# Designing a minibinder against a phage PVL protein

The binder covers a surface of the phage PVL protein built mostly from β-strands. One target strand offers its backbone for pairing, a hydrophobic patch lies beside it, and charged side chains line the rim. The 89-residue minibinder meets this surface with its fourth strand, the following loop and a helix.

Target sequence: MAKIKRKVEMTLPKLIEWAWENEVSDKAFYSNLDGGSVYFDKIQNLSIEHEIAINETFTVEIEEEIMKETEIPKLVSINRNNLNEVNINFNCSIRQFLYRSDYNYYILNDDDTMTLIWKDGAMVDD

Starting binder sequence: DEDAELLAVIDLPSEEFKKPVPRIYLRPDGSPIIRAELVRKDSDKPIELTISINKPGVTAEELKFFIRAIAVLAEMVVEAKEEDEDDDE

The two are predicted to dock like this:
């Protein structure tokens, strides 16, 4: 199952809910402003250092399953009828192109790797 | 595409290909096209590759990234062609 990583900003209550729901352990998060930090230990106990204001946010990297509706930062397409031409599209989803049949789609990652996500008219399972 | 103007010819070092020399063109809207003829070191058969980068205003840093990615994109094209390769007679 292909996944994409993206960064979201959470206030403290949302971070706590998300972290416990996702069994986050042995990991610290640092405020985007001045001051506080939040630590989840190996058995998922919470500790907080310094004061955290109501409007402070924490940047969290989440993994999201890729669906045909998911916007991809660098979406690479190849038309199976013209294999020598590669198109790189930005901030697009596969769904935006489905009226054009016969394309395979890849994510172009920032580390120069490619992940096949759509082949032969369907999302790739693995 | 016929209106794209040549911007640069790049000497691209590669462990996989024989001295690739991709050419970078700019379309009238400023979006780049990279064209390369690639020959693998273990083959005489050329691979023609055209990479259309479909946004205007690509930065020099982004362009350097796509130039580095040419080998990965070429391997993707080779893999796709091997799935469609005709039998030799």

Binder residues Thr50, Ser52 and Asn54 form backbone hydrogen bonds along target Asn84, Val86 and Ile88. The binder helix lays Phe65, Phe66, Val72, Leu73, Met76 and Val77 across the hydrophobic patch.

All structures here are modeled, and the binding effects estimated from them have not been tested experimentally. Each round mutates the baseline, meaning the best design so far, and is compared with it.

## The helix face and the loop beside the strand

Round 1 introduces Met76→Tyr/Glu83→Gln, and predicted binding is essentially unchanged. On the binder helix, Met76 rests against target Ile78, Tyr106 and Met114. Tyrosine gives up Ile78 but adds a hydrogen bond to the Met114 backbone. Neutral Gln83 loses the salt bridge to target Lys119, and binder Val72 loses its packing against target Met114. Gains and losses may offset each other, and the starting design remains the baseline.

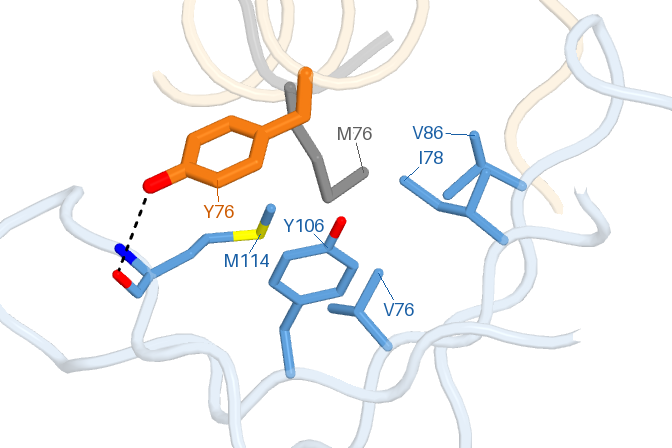
Binder Met76→Tyr, with the old side chain in gray, the new one in orange, and target Val76, Ile78, Val86, Tyr106 and Met114 in blue. Each close-up shows one of several predicted models, with close polar atoms joined by dashes; the text goes by what most predictions agree on, which may be fewer bonds.

In round 2, Lys55→Arg/Ala60→Pro improves predicted binding. Binder loop residue 55 lies against target Phe90 before and after, while helix residue 60 has no lasting target contact in either form. Farther away, binder Glu83 gains a salt bridge to target Arg80. Arginine's flat guanidinium group may suit the aromatic ring, and proline may stiffen the start of the helix, but neither mutation is tested alone. Both enter the baseline.

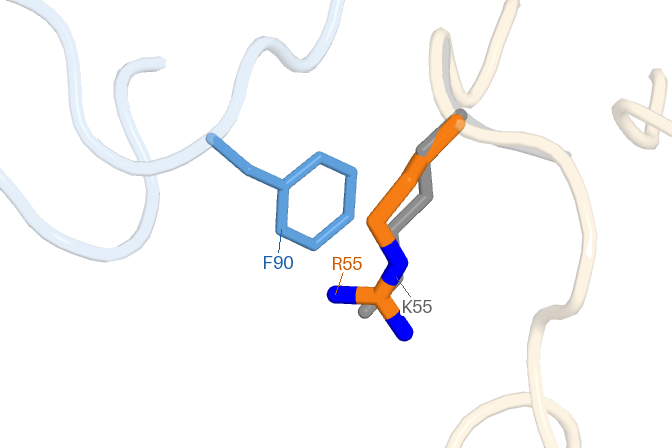
Binder Lys55→Arg beside target Phe90.

## The paired strand and the helix alongside it

Round 3 brings Ser52→Arg/Met76→Ala, and the result is expected to be a stronger binder. Binder Ser52 contributes only backbone hydrogen bonds, to target Val86 and Ile88. Arginine preserves these, lies along target Glu85 and Asn87, and pairs its positive charge with Glu85. On the helix, Met76 in this baseline touches target Val76, Ile78, Val86, Tyr106 and Met114, whereas alanine reaches only Tyr106.

The new strand contacts may outweigh the lost packing, or the smaller residue may let the helix settle, as a new contact between binder Val72 and target Thr113 suggests. The credit cannot be divided, and both mutations are carried forward.

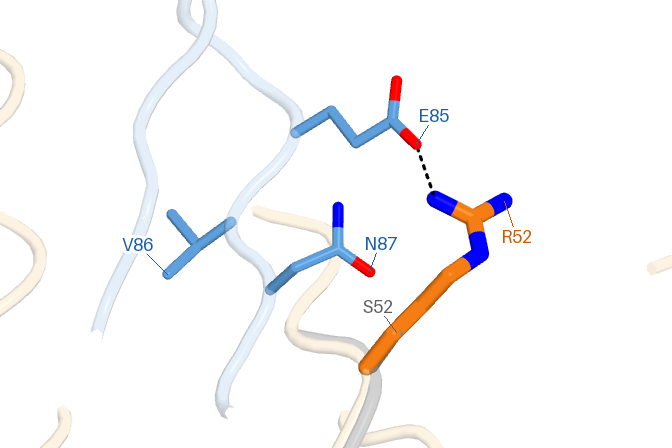
Binder Ser52→Arg with target Glu85, Val86 and Asn87.

With Ile51→Val/Asp84→Leu in round 4, predicted binding stays about level. Valine is one carbon smaller but still reaches target Ile88 from the binder strand. Binder Asp84, late in the helix, now forms a salt bridge with target Arg80, which leucine exchanges for packing against target Arg80 and Leu83. Neither mutation is kept.

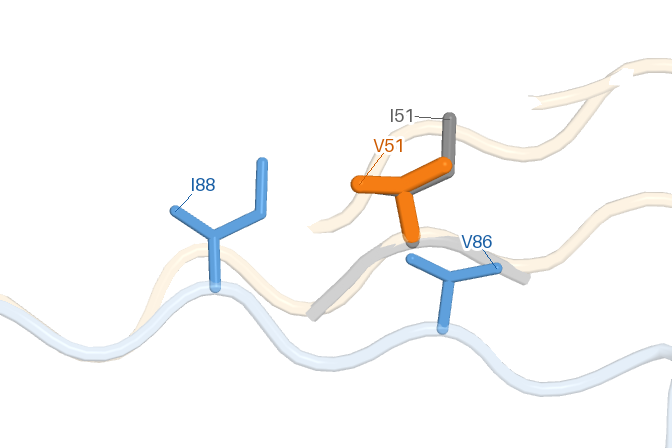
Binder Ile51→Val near target Val86 and Ile88.

Round 5 tests Ile51→Val/Asp88→Ala, and predicted binding is much the same. Binder Val51 here touches target Val86 as well as Ile88, and binder Ala80 gains contact with target Arg80. Binder residue 88, at the helix end, makes no consistent contact as either amino acid. Extra contacts need not mean a better design, and the baseline stands.

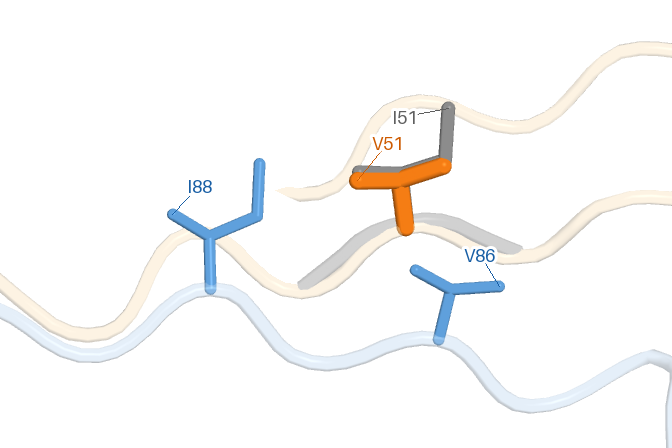
Target Val86 and Ile88 alongside binder Ile51→Val.

For Glu48→Asp/Asp84→Leu in round 6, no clear change in binding is predicted. Either acid at binder strand position 48 only grazes target Asn84. Leucine again replaces the salt bridge with packing against target Arg80 and Leu83. Arginine has both a charged tip and a hydrocarbon stem, which may explain why it accepts either partner. The pair is dropped.

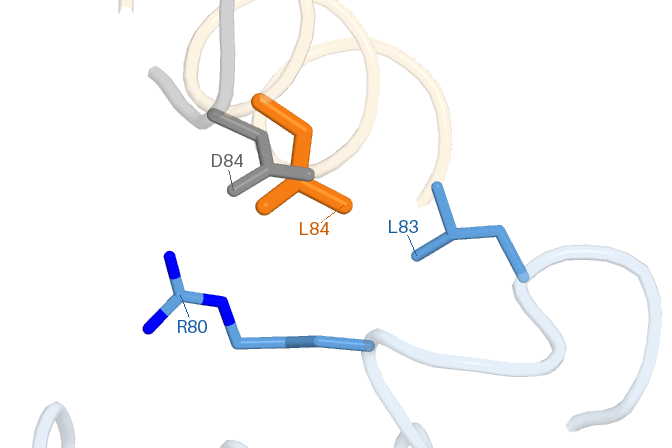
Binder Asp84→Leu with target Arg80 and Leu83.

Round 7, Glu48→His/Arg52→Trp, leaves predicted binding about where it was. Binder His48 remains at the fringe of target Asn84. Tryptophan keeps the backbone pairing, covers target Glu85 and Asn87, and offers Glu85 a hydrogen bond in place of the salt bridge. A positive charge therefore seems dispensable at binder position 52, though the baseline keeps its arginine.

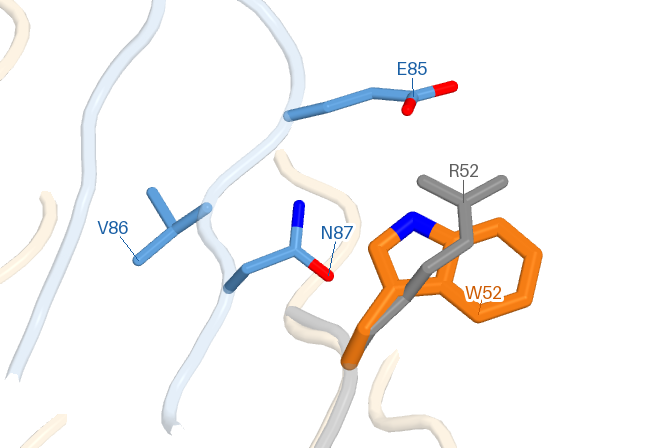
Binder Arg52→Trp beside target Glu85, Val86 and Asn87.

## The polar rim around helix and strand

Round 8 makes Val72→Ala/Asp84→Glu, with little effect on predicted binding. Binder Val72 sits against target Thr113 and Met114, while alanine only brushes target Asp112 and Met114. Glutamate preserves the salt bridge to target Arg80. The contacts do not explain why the lost packing has no apparent cost. The baseline is retained.

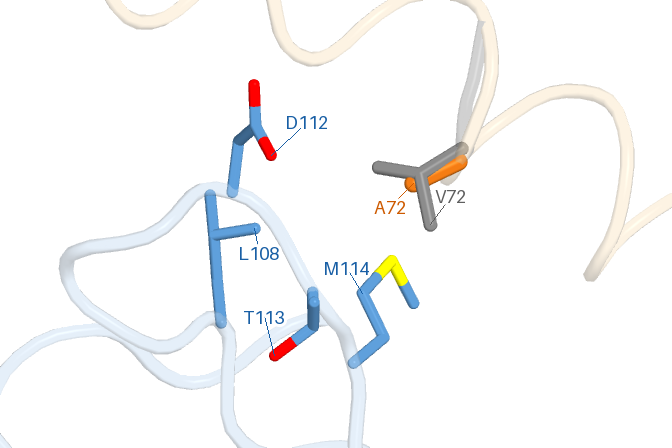
Binder Val72→Ala among target Leu108, Asp112, Thr113 and Met114.

After Arg52→Asn/Ala71→Lys in round 9, the design is expected to bind about as well as the baseline. Asparagine cannot form the salt bridge, but its amide hydrogen-bonds to target Glu85 and Asn87, and it retains the Asn87 packing and backbone pairing. Binder helix position 71 has no persistent target contact before or after. Neither mutation is adopted.

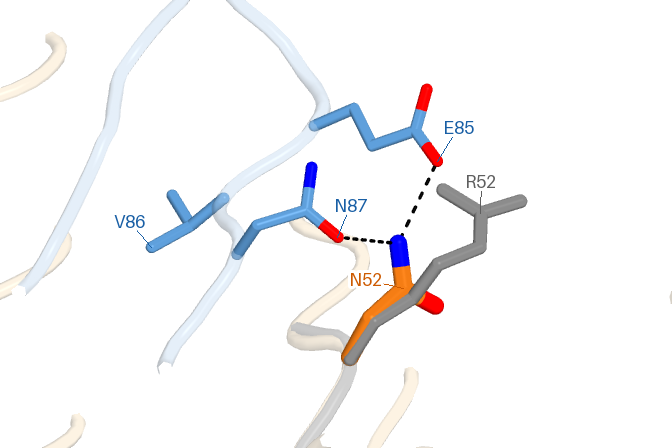
Binder Arg52→Asn with target Glu85, Val86 and Asn87.

Round 10 swaps two helix acids, Glu83→Asp/Asp84→Glu, and predicted binding holds steady. The shorter binder Asp83 still forms a salt bridge with target Lys119. Binder Glu84 loses the bridge to target Arg80 and hardly meets it, unlike in round 8, which suggests a loosely held pairing. The baseline stays.

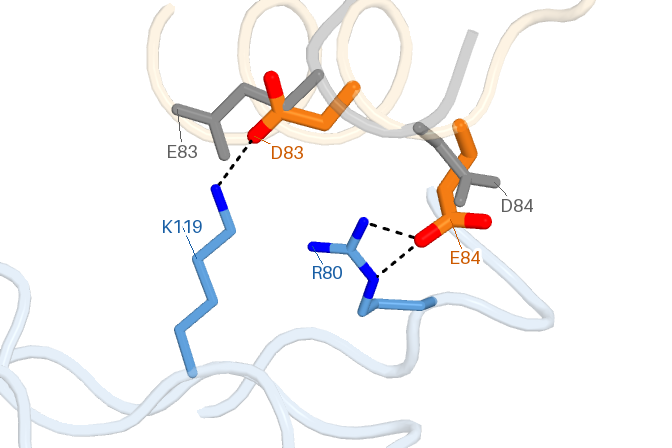
Binder Glu83→Asp/Asp84→Glu near target Arg80 and Lys119.

In round 11, Glu48→Asn/Arg68→His gives roughly unchanged predicted binding. Histidine, shorter and mostly neutral, loses the helix's salt bridge to target Asp112. Binder residue 48 still only skims target Asn84, and binder Ala80 picks up contact with target Arg80. Salt bridges on a rim compete with water, so this one may contribute little. The variant is set aside.

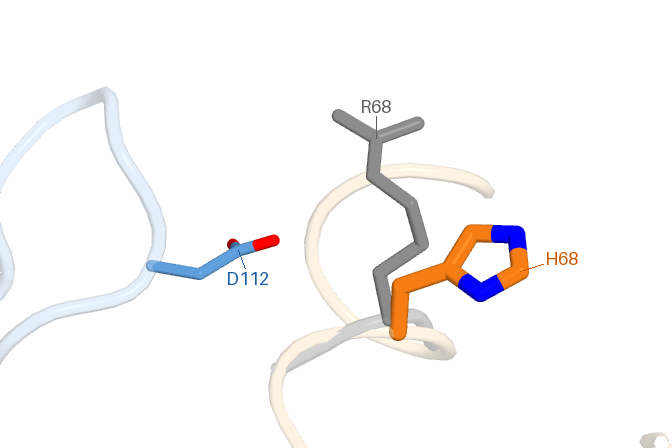
Binder Arg68→His next to target Asp112.

Round 12 combines Arg52→Asn/Phe66→Tyr, and predicted binding is comparable to the baseline's. Asparagine again trades the salt bridge for hydrogen bonds to target Glu85 and Asn87. On the binder helix, tyrosine meets the same target residues as phenylalanine: Lys74, Ile88, Phe90 and Leu108. The shared ring probably does the work. Neither change is carried forward.

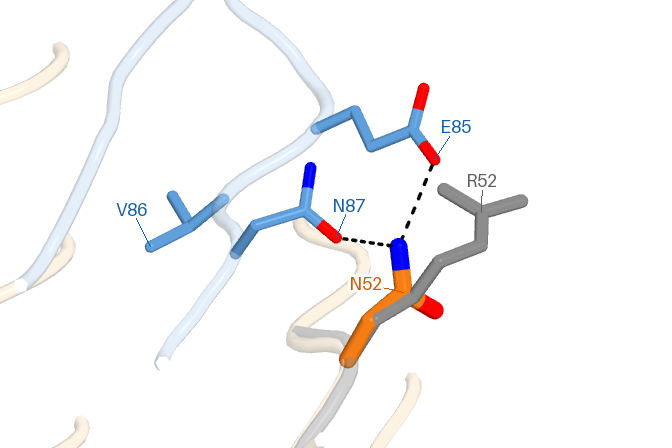
Target Glu85, Val86 and Asn87 around binder Arg52→Asn.

## The start of the strand and the end of the helix

Glu48→Arg/Asp84→Asn, in round 13, produces no appreciable shift in predicted binding. Reversing the charge at binder position 48 leaves its contact with target Asn84 marginal. Binder Asn84 replaces the salt bridge with hydrogen bonds to the side chain and backbone of target Arg80, so a neutral polar group appears adequate. The baseline is kept.

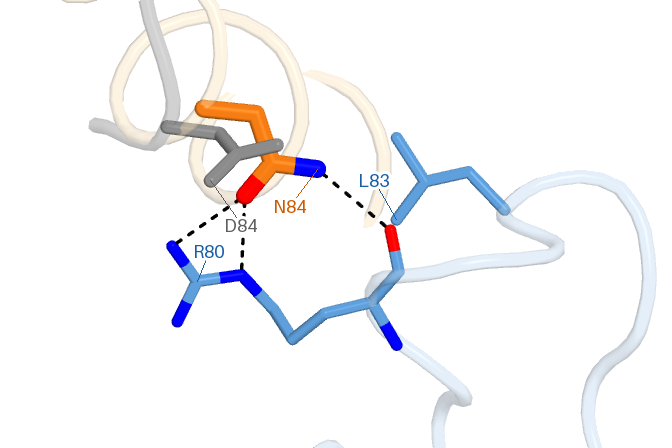
Binder Asp84→Asn with target Arg80 and Leu83.

Round 14 tries Glu48→Leu/Asp87→Leu, and predicted binding is effectively unchanged. Binder Leu48 has the same glancing contact with target Asn84 as glutamate. Binder Asp87 lightly touches target Arg80, while leucine finds no regular partner there. Hydrophobic side chains help mainly when buried, and these seem too peripheral. Both are discarded.

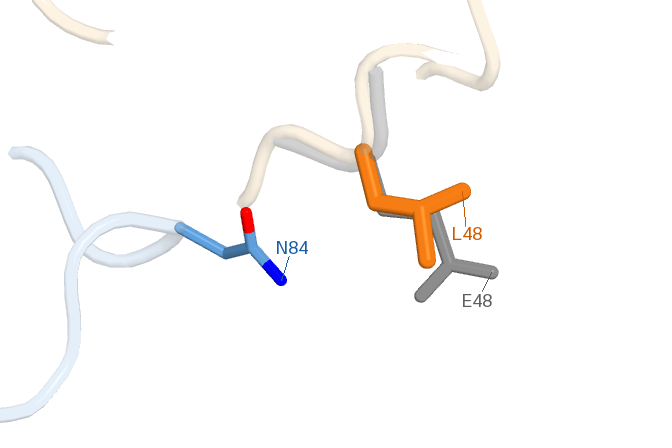
Binder Glu48→Leu near target Asn84.

## The hydrophobic patch and its edges

With Leu49→Met/Lys81→Arg in round 15, expected binding remains similar. Binder Leu49 only skirts target Leu83, Asn84 and Val86, whereas the more flexible methionine settles against Val86. On the helix, arginine leans on target Leu83 as lysine does. Meanwhile, binder Arg52 loses both its packing and its salt bridge with target Glu85, possibly canceling a gain. The baseline does not change.

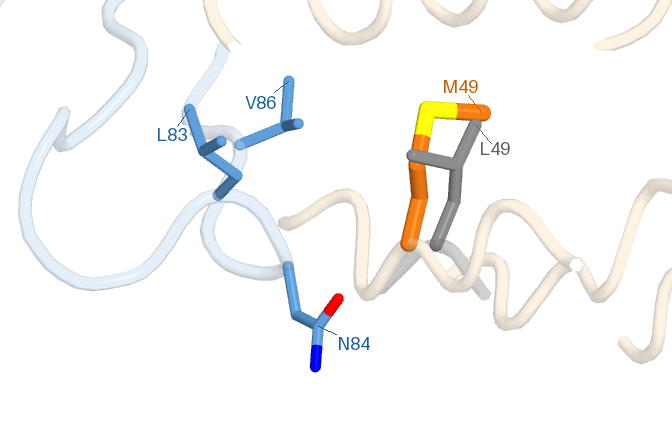
Binder Leu49→Met with target Leu83, Asn84 and Val86.

Round 16 pairs Phe66→Tyr/Asp84→Ala, and predicted binding is about the same. Tyrosine again preserves the ring's contacts with target Lys74, Ile88, Phe90 and Leu108. Alanine gives up the salt bridge to target Arg80, and binder Asp1 comes near the similarly charged target Glu85. Neither electrostatic change has an evident cost in this combination, and the mutations are not kept.

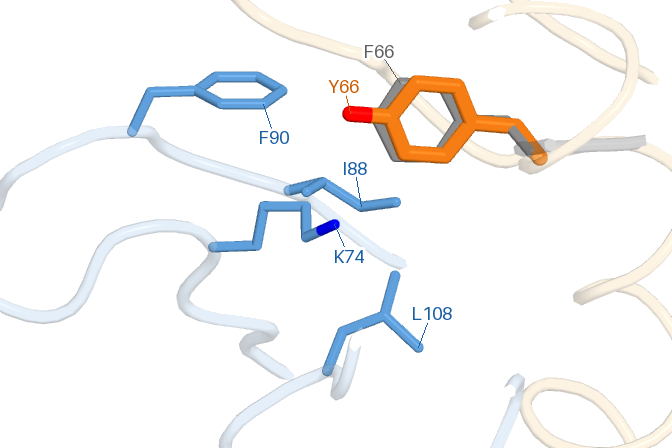
Binder Phe66→Tyr among target Lys74, Ile88, Phe90 and Leu108.

## The interface as a whole

The best design is the baseline set in round 3. It carries Ser52→Arg/Lys55→Arg/Ala60→Pro/Met76→Ala, has a confidently modeled interface, and is expected to be a stronger binder than the starting design.

Final binder sequence: DEDAELLAVIDLPSEEFKKPVPRIYLRPDGSPIIRAELVRKDSDKPIELTIRINRPGVTPEELKFFIRAIAVLAEAVVEAKEEDEDDDE

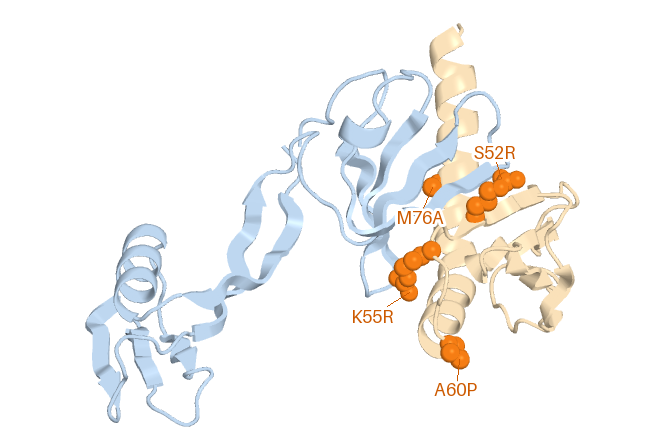
The final complex, with the target in pale blue, the binder in pale orange, and side chains that differ from the start as orange spheres.

The predictions favor a binder whose residues 50 to 54 pair with the target backbone from Asn84 to Ile88. Binder position 52 suits a side chain that also engages the target around Glu85 and Asn87, with arginine, tryptophan and asparagine faring similarly. Isoleucine or valine serves at position 51. Binder Ile53 and Arg55 cover target Phe90, with Arg55 favored in combination with Pro60.

On the binder helix, the favored design has aromatic rings at 65 and 66 and nonpolar side chains at 72, 73 and 77, although 65, 73 and 77 are never varied. Alanine is enough at 76 when accompanied by Arg52. Binder Arg68, Glu83 and Asp84 complement target Asp112, Lys119 and Arg80, but each salt bridge appears individually expendable.

No round clearly reduces predicted binding, so no substitution is shown to be forbidden. The predictions do argue against relying on changes at peripheral binder positions 48, 71, 87 and 88, or on retuning position 84. They favor keeping the paired strand and nonpolar helix face together, with side chains along the strand and loop that reach the neighboring target surface.